This site on a Bacteroidota toxin poses a mixed chemical problem. Aromatic and aliphatic side chains on its helices and strands lie among charged ones, so a binder has to cover oily surface without leaving polar groups buried and unpaired.

Target sequence: MPKYDFLISIKAKEDLQRIWEYTFENWSENQADDYYLSIVNKIEQICDHPFSGIDCDFIRAGYRKAWIKSHVIFYRLASNHTIEIIRILHQKQDVNPDLFL

Starting binder, a 120-residue nanobody: QVQLQESGGGSVQAGGSLRLSCVASGSVESIFIRDWYRQAPGKQRELVAGINRSGYARYGDFVKGRFTISRDNAKNTVYLQMDSLKPEDTAVYYCAAFDLRRGSPPSEYWGHGTQVTVSS

Co-folded model of the target and the binder:
């Protein structure tokens, strides 16, 4: 079965960098590596099962979310078997449409 | 480490075409995304196009079908074919590579930029 692939938005790249830096400062380099790579592995799992995330129409039509550890990956299905990673936010962060601009 | 070198910039009249190239060298196997950005004087840098490892492409809204990103994996090169150019496309165009690997933070590498000037 063909696998979906992904693109990462500018904001999501910044989210991933911030997550690594926070984990490194508060725990260790190995934990920071393990944590952000677990997020990357989750993105690849979403590519294998692109409809597995929960619908987030309250943010925008077509947006979906999936959890990994303490974070939520917000994504949408783009054309031609691709997902776009929009944001990677801490699960306790209040979510409003402005975070997705 | 990843090094990026753009080429192919220049001046054209409105309606013309240019093809930009970006060659990547160094530790290129961990690059997930290759992007083109542009920055006009007094404006913020904006995404023009991006391409993932499988060749799927994404474009900024202003492109409206006029530009095409592509890649040649054998040469570690991405291209930006720009057609139907307009004066508002005048900017410095930068290529970027987003790198994910163990032992370093997620990193974005940038080229030095190439000028594109479109005269009316």
């Amino acid at each position: 079965m063909p696998k979906y692939d992904f693109l990462i938005s500018i904001k999501a790249k910044e989210d991933l960098q911030r997550i690594w830096e926070y984990t490194f400062e508060n725990w260790s380099e190995n934990q920071a590596d393990d944590y952000y790579l677990s997020i990357v592995n989750k993105i690849e799992q979403i590519c294998d099962h692109p409809f597995s995330g929960i619908d987030c129409d309250f943010i925008r039509a077509g947006y979906r979310k999936a959890w990994i550890k303490s974070h939520v990956i917000f994504y949408r299905l783009a054309s031609n078997h691709t997902i776009e990673i929009i944001r990677i936010l801490h699960q306790k962060q209040d979510v409003n449409p402005d975070l997705f601009l | 480490q990843v090094q990026l070198q753009e080429s192919g910039g220049g001046s054209v009249q409105a309606g013309g075409s240019l093809r930009l190239s970006c060659v990547a060298s160094g530790s290129v196997e961990s690059i997930f995304i290759r992007d083109w950005y542009r920055q006009a004087p007094g404006k913020q840098r904006e995404l023009v196009a991006g391409i993932n490892r499988s060749g799927y492409a994404r474009y900024g809204d202003f492109v409206k079908g006029r530009f095409t990103i592509s890649r040649d994996n054998a040469k570690n090169t991405v291209y930006l074919q720009m057609d139907s150019l307009k004066p508002e496309d005048t900017a410095v165009y930068y290529c970027a590579a987003f790198d994910l690997r163990r032992g370093s933070p997620p990193s974005e590498y940038w080229g030095h930029g190439t000028q594109v000037t479109v005269s009316s």

Every structure and binding outcome here comes from prediction, and none has been measured. Numbering is sequential along each chain and follows no antibody scheme. Target residues are always marked as such, and all others belong to the binder, whose binding loops are CDR1, CDR2 and CDR3.

## Round 1

Q: How do F32L, Y56S and F98Y affect the starting binder?

A: The variant probably underperforms it. Originally, F32 in CDR1 rests against target F6 and V40, Y56 in CDR2 covers target L7, S79, N80 and T82, and F98 in CDR3 meets target I8, K13 and L16. The variant cannot be placed reliably. Lost aromatic surface may be the cost, but no edit is isolated.

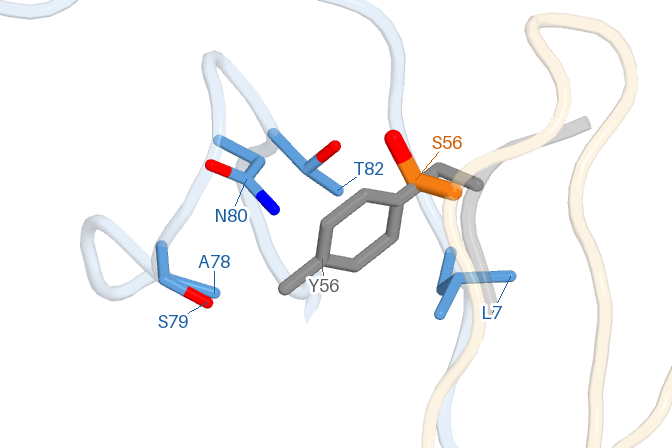
Y56S is laid onto the earlier pose near target L7, S79, N80 and T82, with the old side chain gray, the new one orange and target residues blue. Only one of the repeated predictions is pictured each time, with dashes for its possible hydrogen bonds; the text goes by what most predictions agree on, which may be fewer bonds.

## Round 2

Q: Would R102F count as an affinity-maturing edit?

A: No, predicted affinity stays about flat, and the edit is not kept. In CDR3, R102 forms salt bridges with target D33 and D34 and leans on target L37, whereas phenylalanine only grazes target Y36 and L37. Gains elsewhere, including I33 against target F6 and I8, may compensate.

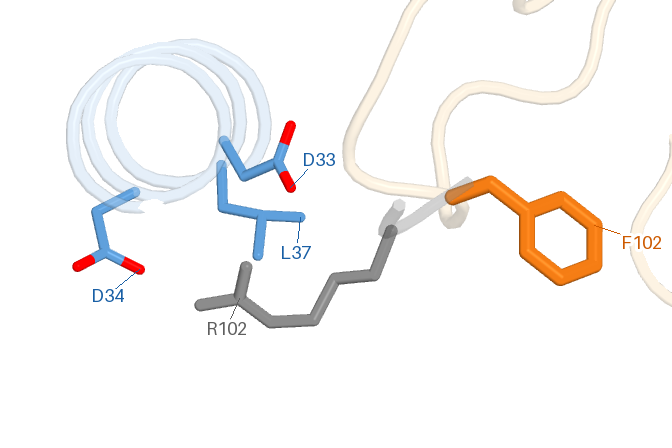
R102F is shown with target D33, D34 and L37.

## Round 3

Q: Do E29S, R58Y and S104P bring about stronger binding?

A: No, modelled binding roughly matches the running best, which stays. In CDR2, Y58 keeps arginine's contact with target L7 but loses its salt bridge to target E84. In CDR3, P104 settles against target W20, which serine only brushes, while CDR1 position 29 has no steady contact either way. The pose shifts, and gains may offset losses.

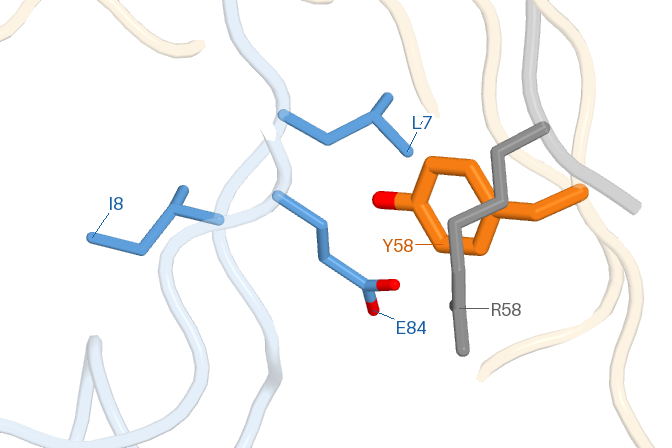
R58Y is shown with target L7, I8 and E84.

## Round 4

Q: How do G50A, N52F and S104G affect the thermodynamic favourability of binding?

A: It is predicted to go down. In CDR2, G50 has no steady contact and N52 lies against target D5 and L7, while S104 in CDR3 skims the surface. No dependable pose emerges, though phenylalanine may be too bulky for this partly polar spot.

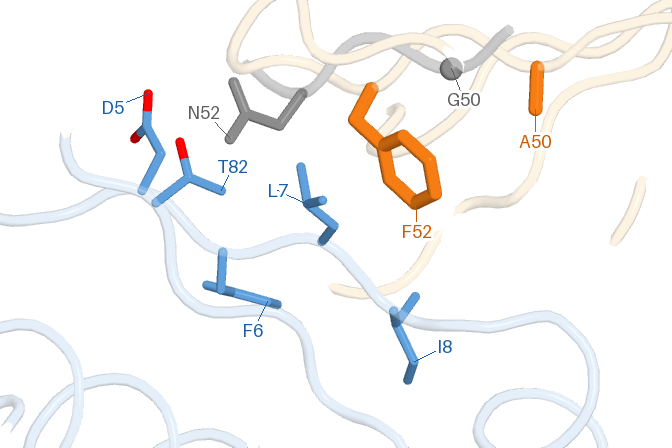
N52F and G50A are shown with target D5, F6, L7, I8 and T82.

## Round 5

Q: Do I33F, S54A and R58V strengthen the binder's hold?

A: No, binding is expected to weaken. I33 in CDR1 and R58 both touch target L7, R58 pairs with target E84, and S54 in CDR2 hydrogen-bonds to target D5. The new pose is uncertain, but alanine lacks the hydroxyl and valine the charge that suit those acids.

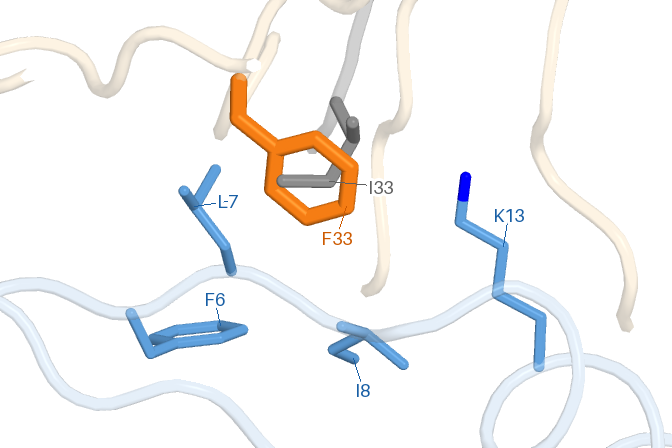
I33F is shown with target F6, L7, I8 and K13.

## Round 6

Q: How does the binder fare with R53L?

A: It probably falls short of the running best. R53 in CDR2 only brushes target D5, and the leucine variant has no trustworthy pose. So faint a contact explains little, although attraction between arginine and the acid may matter.

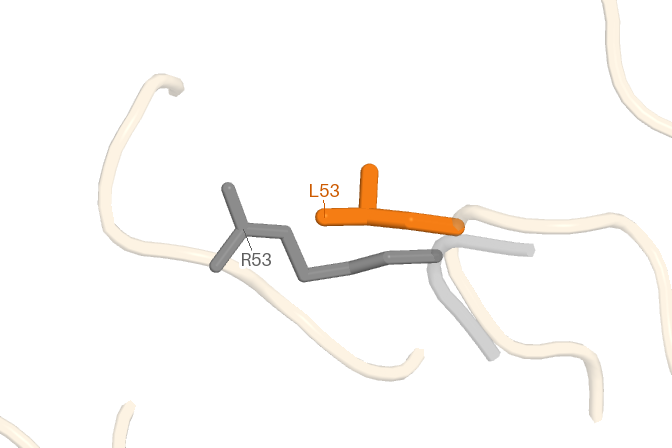
R53L is laid onto the earlier pose, with no target residue close enough to draw.

## Round 7

Q: Does P105V mature affinity?

A: No, computed affinity is about level, so proline stays. Both side chains rest on target W20 from CDR3, suggesting that either small nonpolar group can cover the indole ring. Elsewhere, N52 gains a hydrogen bond to target T82, while the P106 backbone loses its bond to target Q17.

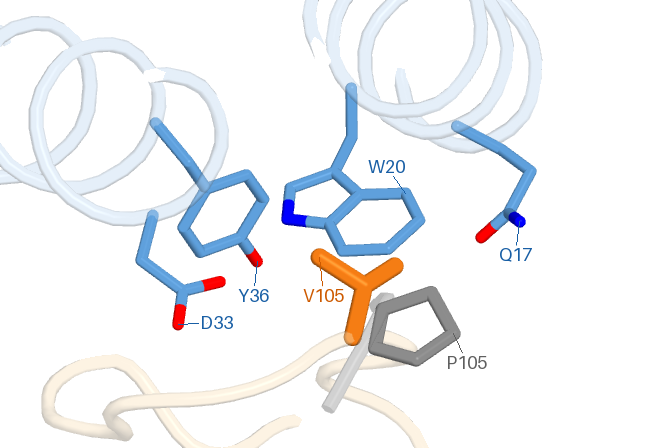
P105V is shown with target Q17, W20, D33 and Y36.

## Round 8

Q: Does stronger binding result from A57V, R101M and P105M?

A: No, predicted binding weakens. Beforehand, A57 in CDR2 has no steady contact, R101 in CDR3 grazes target Y36, and P105 sits on target W20. Methionine may fit that ring less neatly than proline or valine, but without a reliable pose the cause stays open.

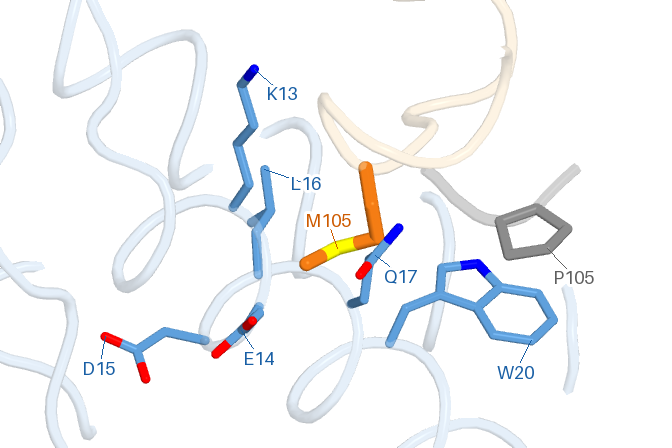
P105M is laid onto the earlier pose near target K13, L16, Q17 and W20.

## Round 9

Q: What does E29R do to the favourability of binding?

A: It goes up in the prediction, and this variant becomes the running best. Neither side chain at this CDR1 position touches the target steadily. Elsewhere, R53 closes on target D5, Y56 hydrogen-bonds to the backbone of target A78, and L100 reaches target F6. A positive charge may suit the site's acids at a distance, since merely removing the negative one, alongside other edits in round 3, brings no gain.

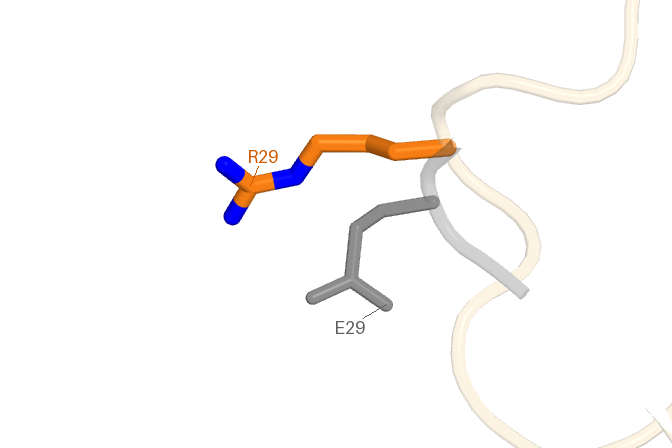
E29R is shown with no target residue close enough to draw.

## Round 10

Q: Do Y56V, L100T and P105R tighten the binder's grip?

A: No, modelled binding gets far weaker. Y56 spans target L7, A78, S79 and T82, L100 in CDR3 meets target F6 and Y36, and P105 covers target W20. The variant has no credible pose. Shrinking a ring and putting polar groups against aromatic surface could each hurt.

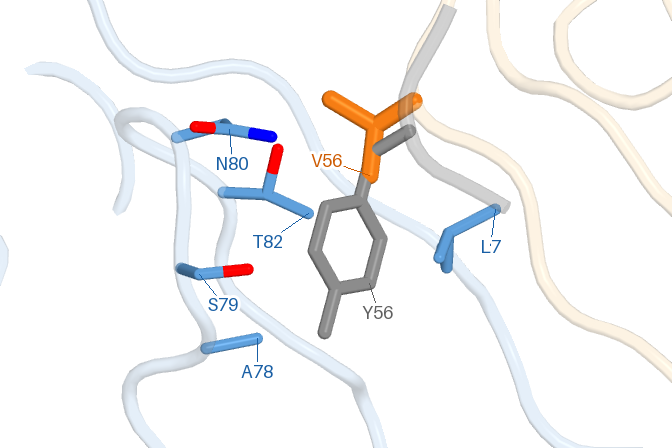
Y56V is shown with target L7, A78, S79, N80 and T82.

## Round 11

Q: How does a variant with F32K, I33L and S104G compare with the running best?

A: It probably outperforms it, and all these edits carry forward. K32 lies against target F6 as phenylalanine does, presumably through its aliphatic stem. L33 touches target L7 more faintly than isoleucine, and G104, like serine, only skims the target. N52 and the R53 backbone gain hydrogen bonds to target D5, although R53 loses its salt bridge there. Better seating of CDR2 may explain the gain, but no single edit can be credited.

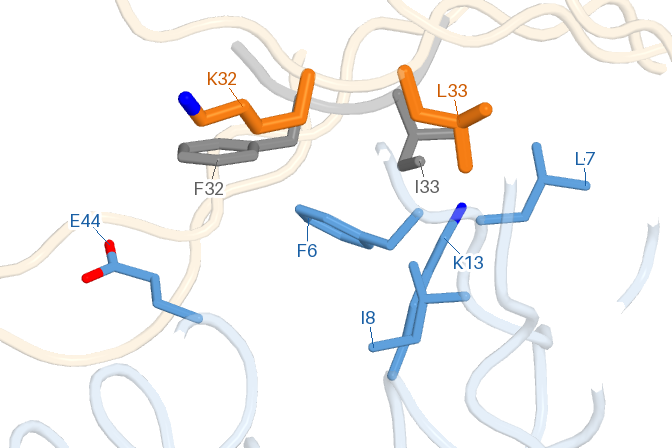
I33L and F32K are shown with target F6, L7, I8, K13 and E44.

## Round 12

Q: Would R101I, G103K and G104D be considered affinity-maturing?

A: No, they sharply erode predicted affinity. In this stretch of CDR3, the R101 backbone hydrogen-bonds to target Y36, and both glycines brush target D33. No firm pose results. Added side chains may crowd the turn, and D104 could repel target D33.

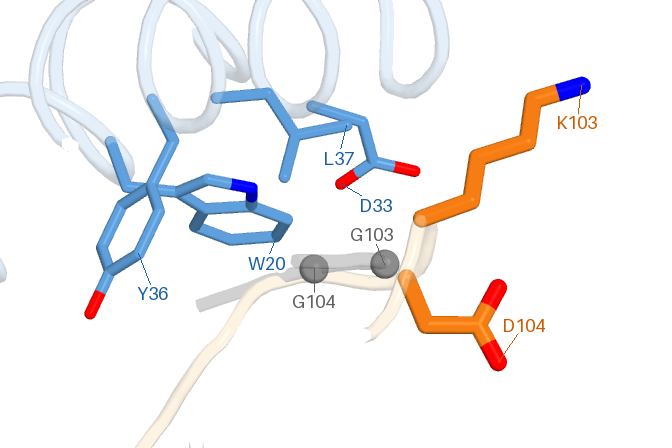
G104D and G103K are shown with target W20, D33, Y36 and L37.

## Round 13

Q: Do N52E, R102K and G104A give stronger binding than the running best?

A: No, binding is computed to weaken greatly. N52 hydrogen-bonds to target D5, T82 and the backbone of target F6. R102 now reaches target L37, N41 and E44, while G104 makes only glancing contact. The variant's placement is unresolved, but a glutamate beside target D5 would plausibly replace hydrogen bonding with repulsion.

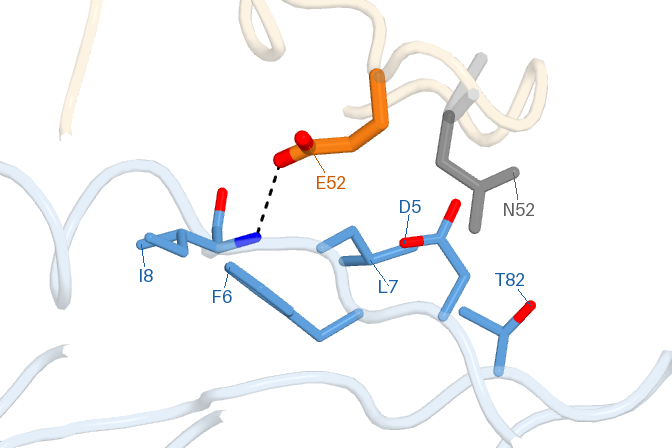
N52E is shown with target D5, F6, L7, I8 and T82.

## Round 14

Q: How does the favourability of binding respond to R53L, G103K and P106G?

A: It is predicted to fall steeply. L53 keeps the backbone hydrogen bond to target D5, and K103 presses on target D33, which glycine hardly reaches. G106 gives up proline's contact with target Y36 and may loosen CDR3. N52 and Y56 also lose their bonds to the target backbone, which may outweigh gains such as a salt bridge from R101 to target E44.

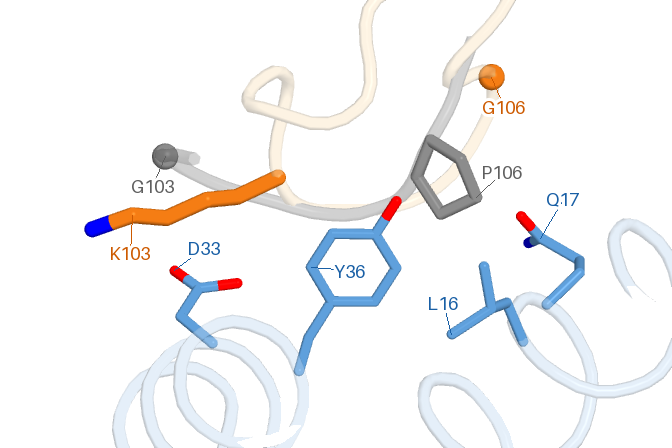
G103K and P106G are shown with target L16, Q17, D33 and Y36.

## Round 15

Q: Do V28T, K32N and L33I strengthen how the binder holds on?

A: Yes, predicted binding strengthens, making this the running best. Within CDR1, position 28 has no steady contact before or after, and N32 retains the contact with target F6. Restored I33 fits against target F6, L7 and I8, where leucine makes only light contact, and L100 gains target I43. Isoleucine's branching may suit this strand better, though the edit is not tested alone.

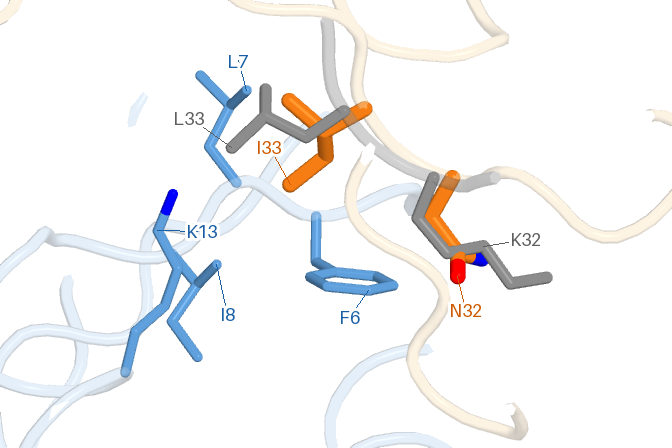
L33I and K32N are shown with target F6, L7, I8 and K13.

## Round 16

Q: How do S54P, L100S and R101I affect this binder?

A: It probably underperforms the running best by a wide margin. The S54 backbone bonds to target D5, L100 nestles among target F6, V40 and I43, and R101 touches target V40, hydrogen-bonds to target N41 and pairs with target E44. No reliable pose is found, but each edit removes something plausibly useful: a backbone NH, an oily side chain or a positive charge.

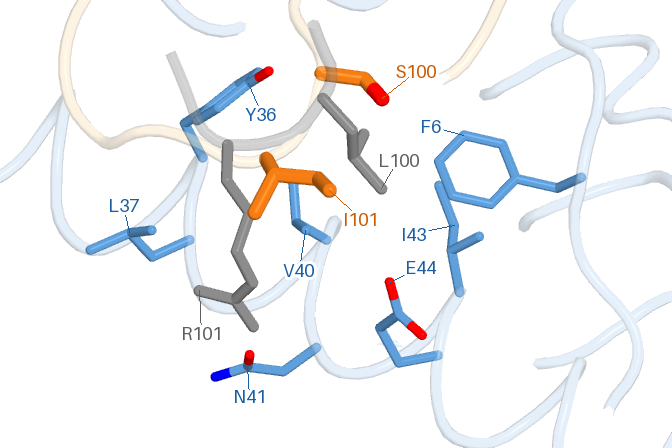
L100S and R101I are shown with target F6, V40, N41, I43 and E44.

## Round 17

Q: Is G103R an affinity-maturing edit?

A: No, it severely erodes modelled affinity. Arginine lies against target D33, which glycine only grazes, yet forms no salt bridge. Despite some new contacts, Y37 loses its hydrogen bond to target K13, and N52 and R53 lose contacts with target D5. Because this edit stands alone, it suggests that bulk at this turn disturbs distant parts of the interface.

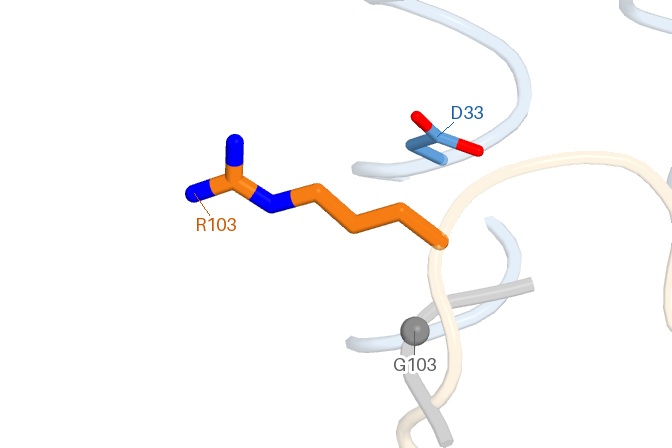
G103R is shown with target D33.

## Round 18

Q: Do I33N, Y56L and S107T lead to stronger binding?

A: No, weaker binding is expected. N33 trades isoleucine's packing along target F6, L7 and I8 for a hydrogen bond to the backbone of target I8 and contact with target K13. L56 touches target N80 and T82 but loses tyrosine's hold on target L7, A78 and S79. In CDR3, T107 merely brushes target Q17, dropping serine's hydrogen bond to target Y36. The new contacts apparently fail to repay these losses.

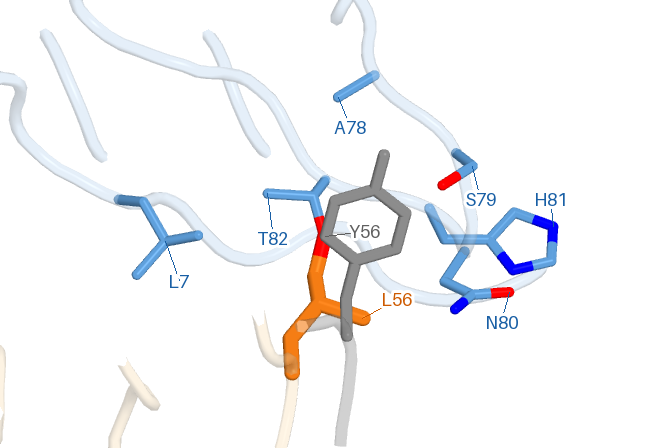
Y56L is shown with target L7, A78, S79, N80 and T82.

## Round 19

Q: How is the thermodynamic favourability of binding affected by N52G, L100Y and E108S?

A: It drops sharply in the prediction, so the running best stays. N52 hydrogen-bonds to target T82 and the backbone of target F6, L100 sits among target F6, V40 and I43, and E108 in CDR3 forms a salt bridge with target K13. The new pose is uncertain. Glycine and serine cannot reproduce those polar links, and tyrosine may overfill leucine's place.

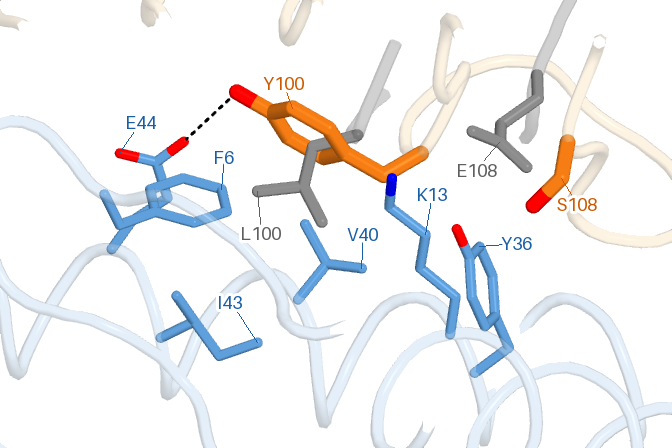
L100Y and E108S are shown with target F6, K13, V40 and I43.

## The final design

The overall best comes from round 15 and is predicted to bind far better than the start, with a confidently modelled interface. It carries V28T, E29R, F32N and S104G.

Final sequence: QVQLQESGGGSVQAGGSLRLSCVASGSTRSINIRDWYRQAPGKQRELVAGINRSGYARYGDFVKGRFTISRDNAKNTVYLQMDSLKPEDTAVYYCAAFDLRRGGPPSEYWGHGTQVTVSS

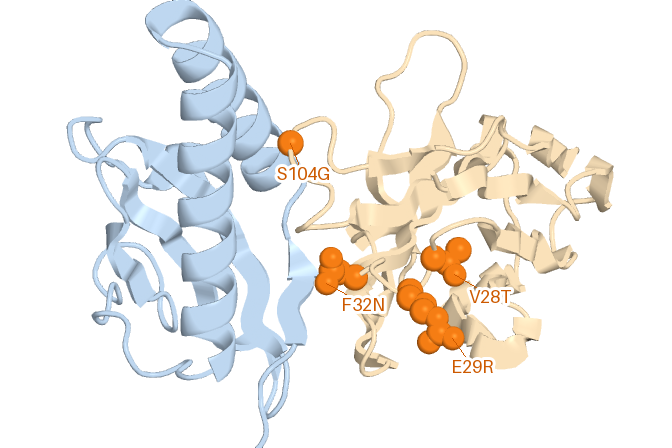
The whole final complex shows the target in pale blue and the binder in pale orange, with side chains that differ from the start as orange spheres.

Along the target's strands, the predictions favor isoleucine at 33 against target F6, L7 and I8, a small amide at 52, and tyrosine at 56 for both packing and hydrogen bonding. The backbones of R53 and S54 hold target D5. Nonpolar cover comes from F98 on target F6 and I8, L100 among target F6, V40 and I43, and a compact proline or valine at 105 on target W20.

Around that core, the models favor complementary charges: D35 and E108 at target K13, aided by a hydrogen bond from framework Y37, with R58 at target E84 and R101 at target E44. Arginine is also preferred at 29, despite making no steady contact.

The clearest predicted penalties, from single edits, are for arginine in place of G103 and leucine in place of R53. Grouped edits argue more tentatively against replacing N52, shrinking Y56, putting polar or bulky side chains at 100, or placing long ones at 105.